# Substitutions in a nanobody designed against a DUF7574 domain-containing protein

The target is a DUF7574 domain-containing protein: MAAFTKYDHSTGSYKAVPGTEDFIEVDVADTGGYSWSAFGVYFSPSARRYFWLSDSGCSCYSYGEYVASIEDFENGSREDALRAAKAEVTVPTKEDRWGDYFTQDQRDRILAAIRNFDEAAAAKEATK

The starting nanobody (numbered sequentially, like the target): EVQLVESGGGLVQAGGSLRLSCVASGITLDDAPLAWYRQPPGNERDWVATIIGDITVYADSVKGRFTVSRDNAKNTLYLQMNSLEPEDTATYYCWDYANDIWGQGTLVTVSS

Co-folded model of the target and the binder:
């Protein structure tokens, strides 16, 4: 099942974030590395709405570690999610870059994934 | 056993208002996704509104007229329907995604 999960230090296990039980992952772009950035996009068929989370950190911090509930995600329409991905999944064009960065392939892939996501099929499957 | 029971439907004149209730038993309504759907006579079930935590979303056809809310103390989901139109005539269902449970429905008839 698709819920957004995060590591819970108090129990030593992964726990679902409340409200994300029906999330379907659309795509996640993750630079990796010690100074990482990541951008994940999810679709909620019950809400017919996209949710996304942009995050970054060092090797001591995990993507979404501080997310407490679905309200910590940005949310909106397909067009809102596209706009967010275009703004956050940027590819450096100059040699003067620092840290880890996204690739053009990751950008192209996540934009295509959002653009082509079949909301109707997802919503219909959720109500079966 | 998990059950959802809708109530509050009836006959109302166009321009009027109704509030529907959906009482849950066997589960605690919390931050989980909860939705209202409606089925007009002879048509398929259409999505109306969803509440997840404090986030509410509405179908374009009902925006500004309908309001979904939840009272966790009463374990109840509500749909406030204002400025009703004959096109709103349908059987209204509540749905709990996490348990995949539907209520039996409550009929709303809006006369012209």
């Amino acid at each position: 099942m698709a819920a957004f999960t995060k590591y819970d230090h108090s129990t030593g296990s992964y726990k679902a974030v409340p409200g994300t039980e029906d999330f379907i992952e659309v795509d996640v772009a993750d630079t990796g590395g010690y100074s990482w950035s990541a951008f994940g996009v999810y679709f909620s068929p019950s809400a017919r709405r996209y949710f996304w989370l942009s995050d970054s950190g060092c090797s001591c911090y995990s993507y979404g570690e501080y997310v407490a509930s679905i309200e910590d995600f940005e949310n909106g329409s397909r067009e809102d999610a596209l706009r967010a991905a275009k703004a956050e999944v940027t590819v450096p064009t100059k040699e003067d870059r620092w840290g880890d960065y996204f690739t053009q392939d990751q950008r192209d892939r996540i934009l295509a994934a959002i653009r082509n996501f079949d909301e109707a099929a997802a919503a219909k499957e959720a109500t079966k | 056993e998990v059950q959802l029971v809708e109530s509050g439907g009836g006959l109302v004149q166009a321009g009027g208002s109704l509030r529907l209730s959906c009482v849950a038993s066997g589960i605690t309504l919390d931050d989980a996704p909860l939705a209202w759907y409606r089925q007009p006579p002879g048509n398929e079930r259409d999505w109306v509104a969803t509440i997840i935590g404090d986030i509410t979303v509405y179908a374009d056809s009902v925006k500004g007229r309908f309001t979904v809310s939840r009272d966790n103390a009463k374990n109840t989901l509500y749909l406030q329907m204002n400025s009703l139109e004959p096109e709103d005539t349908a059987t209204y269902y509540c749905w709990d995604y996490a348990n995949d449970i539907w209520g039996q429905g409550t009929l709303v008839t809006v006369s012209s």

All structures and binding outcomes here were computed, not measured.

## Round 1: Leu29 to Ile, Asp31 to Asn

In the binder's CDR1, Leu29 made no lasting contact, while Asp31 brushed target Pro18 and Gly19. The variant was predicted to perform on par with the starting design, which remained the baseline. Asn31 settled against Pro18 and Ile29 stayed uninvolved, suggesting that these conservative substitutions were peripheral.

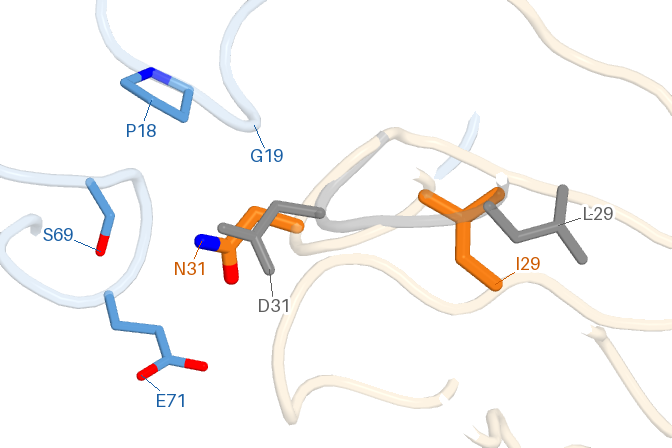
Asp31 to Asn and Leu29 to Ile near target Pro18 and Gly19, with old side chains gray, new ones orange and target residues blue. Only one of the repeated predictions is pictured each time, with dashes for its possible hydrogen bonds; the description keeps to bonds found in a majority of the models.

## Round 2: Pro33 to Phe

The binder's Pro33, also in CDR1, lightly touched target Gly19, Glu21, Asp22 and Ser46. With this substitution, predicted affinity fell. No reliable pose emerged, perhaps because a bulky ring fitted poorly among these loops or because proline had shaped CDR1.

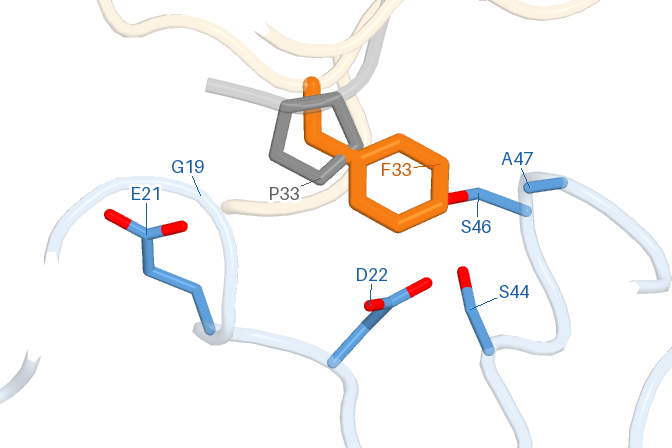
Pro33 to Phe, overlaid on the baseline pose near target Gly19, Glu21, Asp22 and Ser46.

## Round 3: Ala32 to Arg, Val57 to Asp

Binder Ala32 grazed target Glu21, and Val57 in CDR2 rested on target Ala47 and Arg49. Modelled association deteriorated, and the pose became uncertain. Both new charges looked complementary, but losing valine's nonpolar packing may have outweighed any attraction.

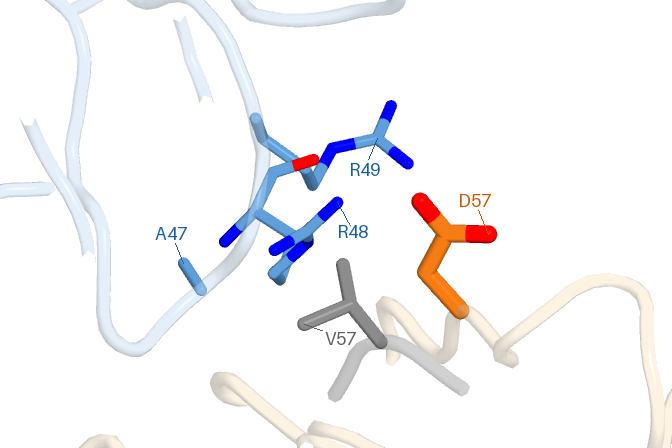
Val57 to Asp beside target Ala47, Arg48 and Arg49.

## Round 4: Thr50 to Gln, Ile52 to Thr, Tyr97 to Arg

In CDR2, Thr50 hydrogen-bonded to the target's Ser46 backbone and packed against Ser46 and Ala47, while Ile52 lay on target Gly19 and Ile70. Tyr97 in CDR3 contacted target Glu21, Asp22 and Ala126. These substitutions brought a decline in predicted binding. With no dependable pose and several contacts altered together, the cause was unclear.

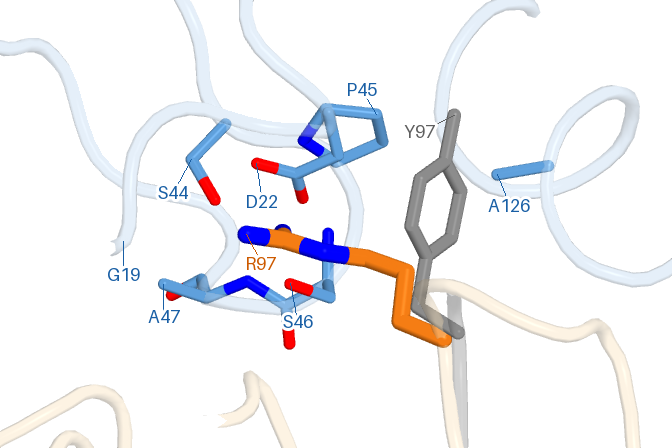
Tyr97 to Arg, overlaid on the baseline pose near target Asp22, Ser46 and Ala126.

## Round 5: Thr50 to Ile, Ile52 to Ala, Trp95 to Asp

Alongside the same CDR2 pair, this round replaced Trp95 in CDR3, which leaned on target Ser46, Ala126 and Thr127. The variant was predicted to perform worse than the baseline and could not be placed confidently. Losing threonine's hydroxyl, shrinking the other side chains or adding a charge could each have contributed.

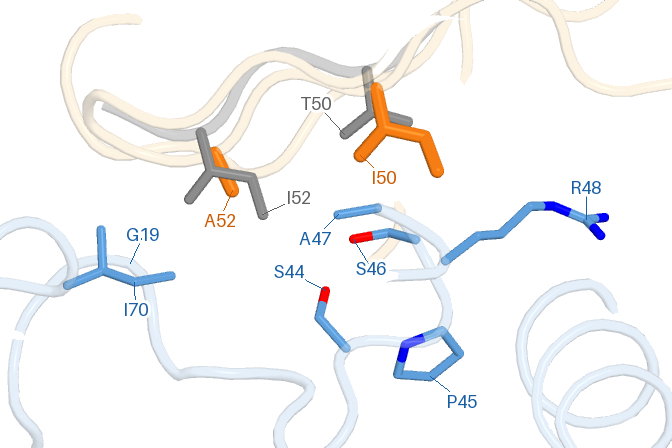
Ile52 to Ala and Thr50 to Ile, overlaid on the baseline pose near target Ser46, Ala47 and Ile70.

## Round 6: Ala32 to Lys, Gly53 to Ala, Asp100 to Asn

Binder Ala32, Gly53 (CDR2) and Asp100 (CDR3) only skimmed target Glu21, Glu71 and Ala126, respectively. Computed affinity rose, and this variant became the baseline. Ala53 packed against Glu71, Asn100 hydrogen-bonded to the target's Lys128 backbone, and Lys32 still just grazed Glu21. The new contacts may have helped, as may a less negative binder facing acidic target residues.

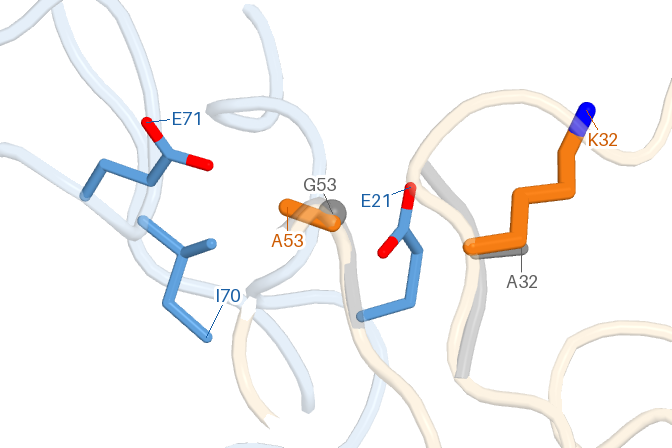
Gly53 to Ala and Ala32 to Lys with target Glu21, Ile70 and Glu71.

## Round 7: Thr50 to Asp

Binder Thr50, hydrogen-bonded to the target's Ser46 backbone, was now replaced alone. Modelled association deteriorated sharply, leaving no credible pose. The site probably needed threonine's compact shape and hydroxyl, which a charged carboxylate could not imitate.

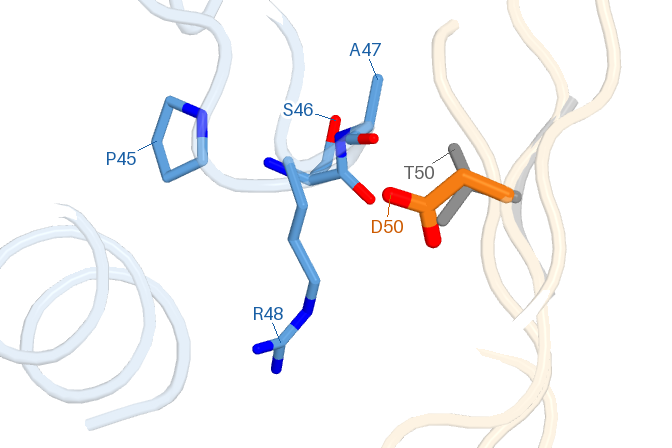
Thr50 to Asp, overlaid on the baseline pose near target Ser46, Ala47 and Arg48.

## Round 8: Asp54 to Lys, Ile55 to Leu

In CDR2, Asp54 hydrogen-bonded through its backbone to target Glu71, bringing like charges close, and Ile55 sat on target Phe51. The pair gave an improvement in predicted binding and was carried forward. Leu55 reached target Arg49 as well as Phe51. Lys54 scarcely touched Glu71, so any benefit there more likely came from relieved repulsion than from a salt bridge.

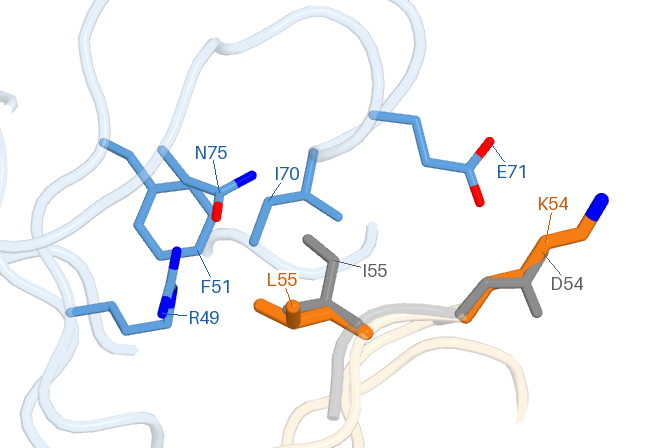
Ile55 to Leu and Asp54 to Lys with target Arg49, Phe51 and Glu71.

## Round 9: Pro33 to Phe, Tyr97 to Leu

Binder Pro33 now packed against target Gly19, Glu21 and Asp22, and Tyr97 against target Met1, Glu21, Asp22 and Ala126. The variant was predicted to perform far worse than the baseline, with no trustworthy pose. Phe33 had already been unfavorable alone, so this said little about Leu97.

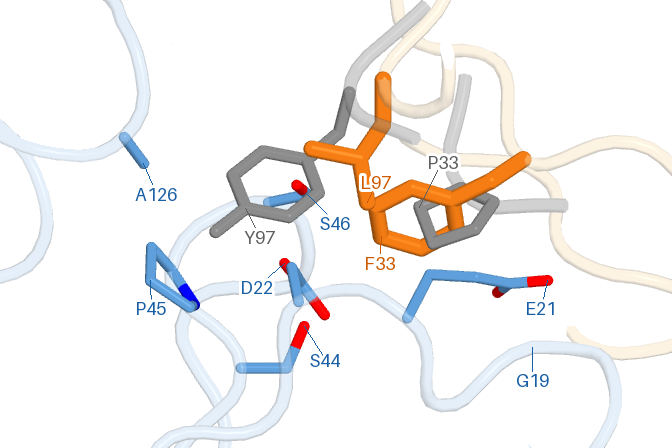
Pro33 to Phe and Tyr97 to Leu near target Glu21, Asp22 and Ala126.

## Round 10: Tyr97 to Gly

This substitution removed the binder's ring from its place against target Met1, Glu21, Asp22 and Ala126. Predicted affinity rose, making this the new baseline. Gly97 only brushed target Met1, Asp22 and Ser46, but binder Lys54 gained a backbone hydrogen bond to target Glu71, and binder Trp95 packed against Ser46. Less bulk or a more flexible CDR3 may have let the nanobody seat better.

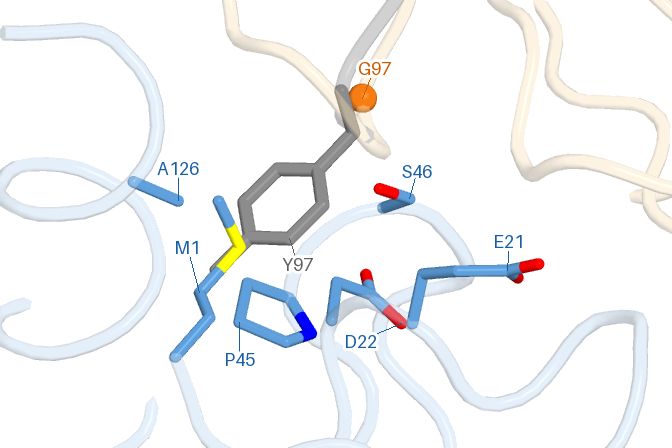
Tyr97 to Gly near target Met1, Glu21, Asp22 and Ser46.

## Round 11: Lys54 to Asn, Asn100 to Asp

Binder Lys54 packed and hydrogen-bonded against target Glu71, while Asn100 bonded to the target's Lys128 backbone. Modelled association deteriorated greatly. Asn54 kept the contacts with Glu71 and even added a hydrogen bond, but Asp100 lost its bond and merely skimmed the target's C-terminus. That loss, or the shift toward negative charge, may have been responsible.

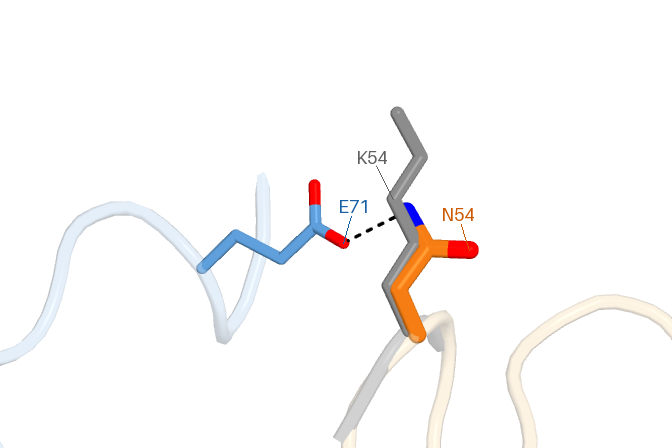
Lys54 to Asn beside target Glu71.

## Round 12: Ile52 to Phe, Asn100 to Glu

Binder Ile52 bridged target Gly19 and Ile70, and Asn100 held the target's Lys128 backbone. The result was a steep decline in predicted binding. Phe52 lay instead against target Ala47, Arg49, Phe51 and Asn75, and Glu100 made no stable contact. Binder Pro33 traded target Glu21 and Asp22 for Ser46, and binder Lys54 lost its bond to Glu71, suggesting that the nanobody had been pushed out of register.

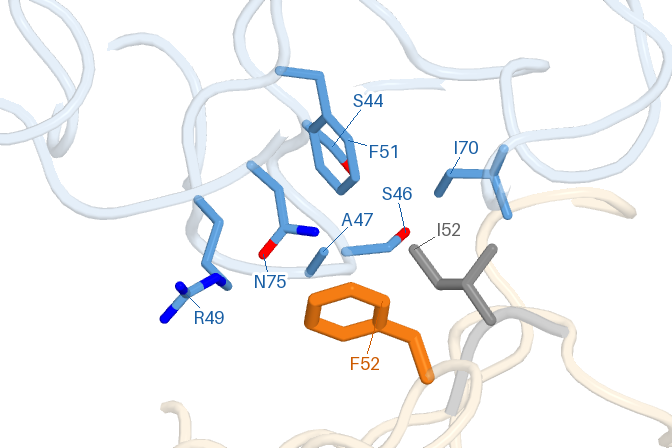
Ile52 to Phe among target Ala47, Arg49, Phe51, Ile70 and Asn75.

## Round 13: Ile52 to Thr, Lys54 to Arg

Binder Ile52 rested on target Gly19 and Ile70, and Lys54 on target Glu71. The variant was predicted to perform much worse than the baseline, and its pose was unresolved. Arginine preserved the charge, making lost hydrophobic packing at position 52 the likelier, though untested, explanation.

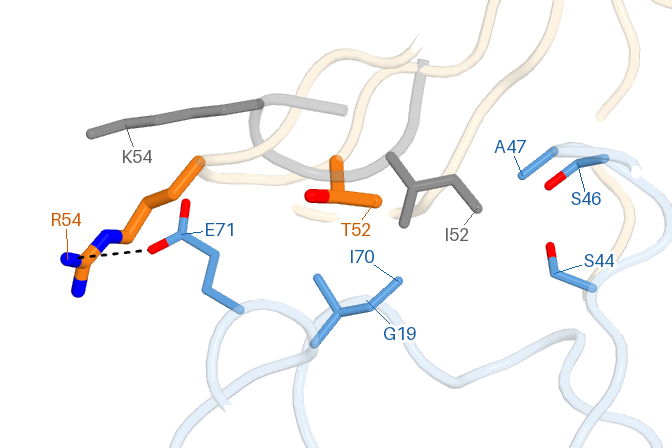
Ile52 to Thr and Lys54 to Arg near target Gly19, Ile70 and Glu71.

## Round 14: Pro33 to Lys, Thr50 to Ala

Binder Pro33 met target Gly19, Glu21 and Asp22, while Thr50 gripped the target's Ser46 backbone. Computed affinity fell steeply, and no convincing pose remained. Any attraction between lysine and the acidic loop apparently failed to make up for losing proline's shape and threonine's hydroxyl.

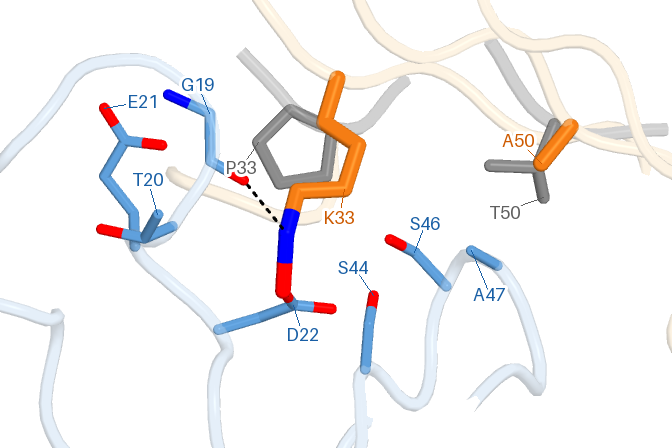
Pro33 to Lys and Thr50 to Ala near target Glu21, Asp22 and Ser46.

## Round 15: Trp95 to His, Asn100 to Leu

Binder Trp95 packed against target Ser46, Ala126 and Thr127, and Asn100 bonded to the target's Lys128 backbone. Modelled association improved, and the variant became the baseline. His95 only grazed Ala126 and Thr127, while Leu100 packed against target Met1 and Ala126. Nonpolar contact may have more than replaced the hydrogen bond, although neither substitution was tried alone.

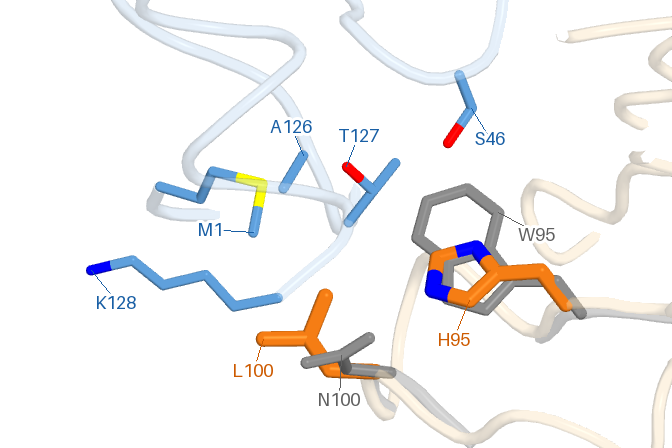
Asn100 to Leu and Trp95 to His with target Met1, Ala126, Thr127 and Lys128.

## Round 16: Thr50 to Asn, His95 to Gln

Binder Thr50 still bonded to the target's Ser46 backbone, whereas His95 lightly touched target Ala126 and Thr127. These substitutions gave a large decline in predicted binding, with no reliable pose. Given the earlier results at position 50, losing threonine was the likelier cause.

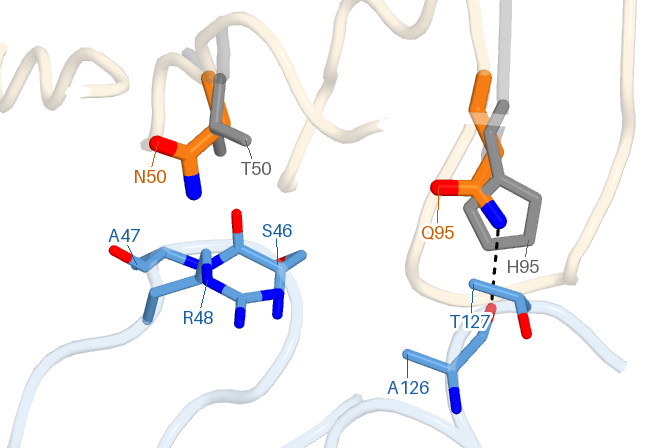
Thr50 to Asn and His95 to Gln near target Ser46, Ala47, Ala126 and Thr127.

## What this target wants from a binder

The best design came from round 15, had a confidently modelled interface and was predicted to bind far better than the start: EVQLVESGGGLVQAGGSLRLSCVASGITLDDKPLAWYRQPPGNERDWVATIIAKLTVYADSVKGRFTVSRDNAKNTLYLQMNSLEPEDTATYYCHDGANLIWGQGTLVTVSS

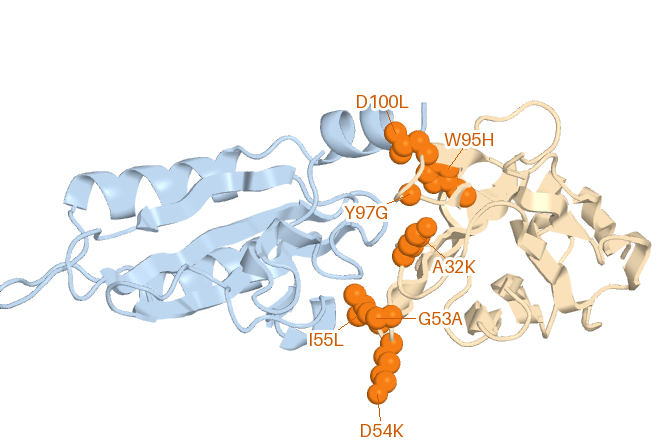
The final complex, with the target pale blue, the binder pale orange and side chains differing from the start as orange spheres.

It carried Lys32, Ala53, Lys54, Leu55, His95, Gly97 and Leu100. Only Gly97 was tested alone.

The predictions favored a CDR2 with threonine at 50 for the target's Ser46 backbone and medium-sized aliphatic side chains around it: Ile52 on target Gly19 and Ile70, Leu55 on Phe51, and Val57 on Arg49. Against target Glu71, they favored a small Ala53 and a positive Lys54.

Elsewhere, they favored compact Pro33 and Ala98 at the target's Glu21 loop, glycine at 97, and nonpolar Leu100 against target Met1 and Ala126. The unchanged framework aromatics completed the interface, with Trp47 on target Arg48, and Tyr37 and Trp102 on target Thr127.

The predictions argued against acidic side chains at binder positions 50, 54, 57 and 100, and against replacing Pro33, Thr50 or Ile52. Every variant that altered one of those three fared worse, although only Pro33 and Thr50 were changed in isolation.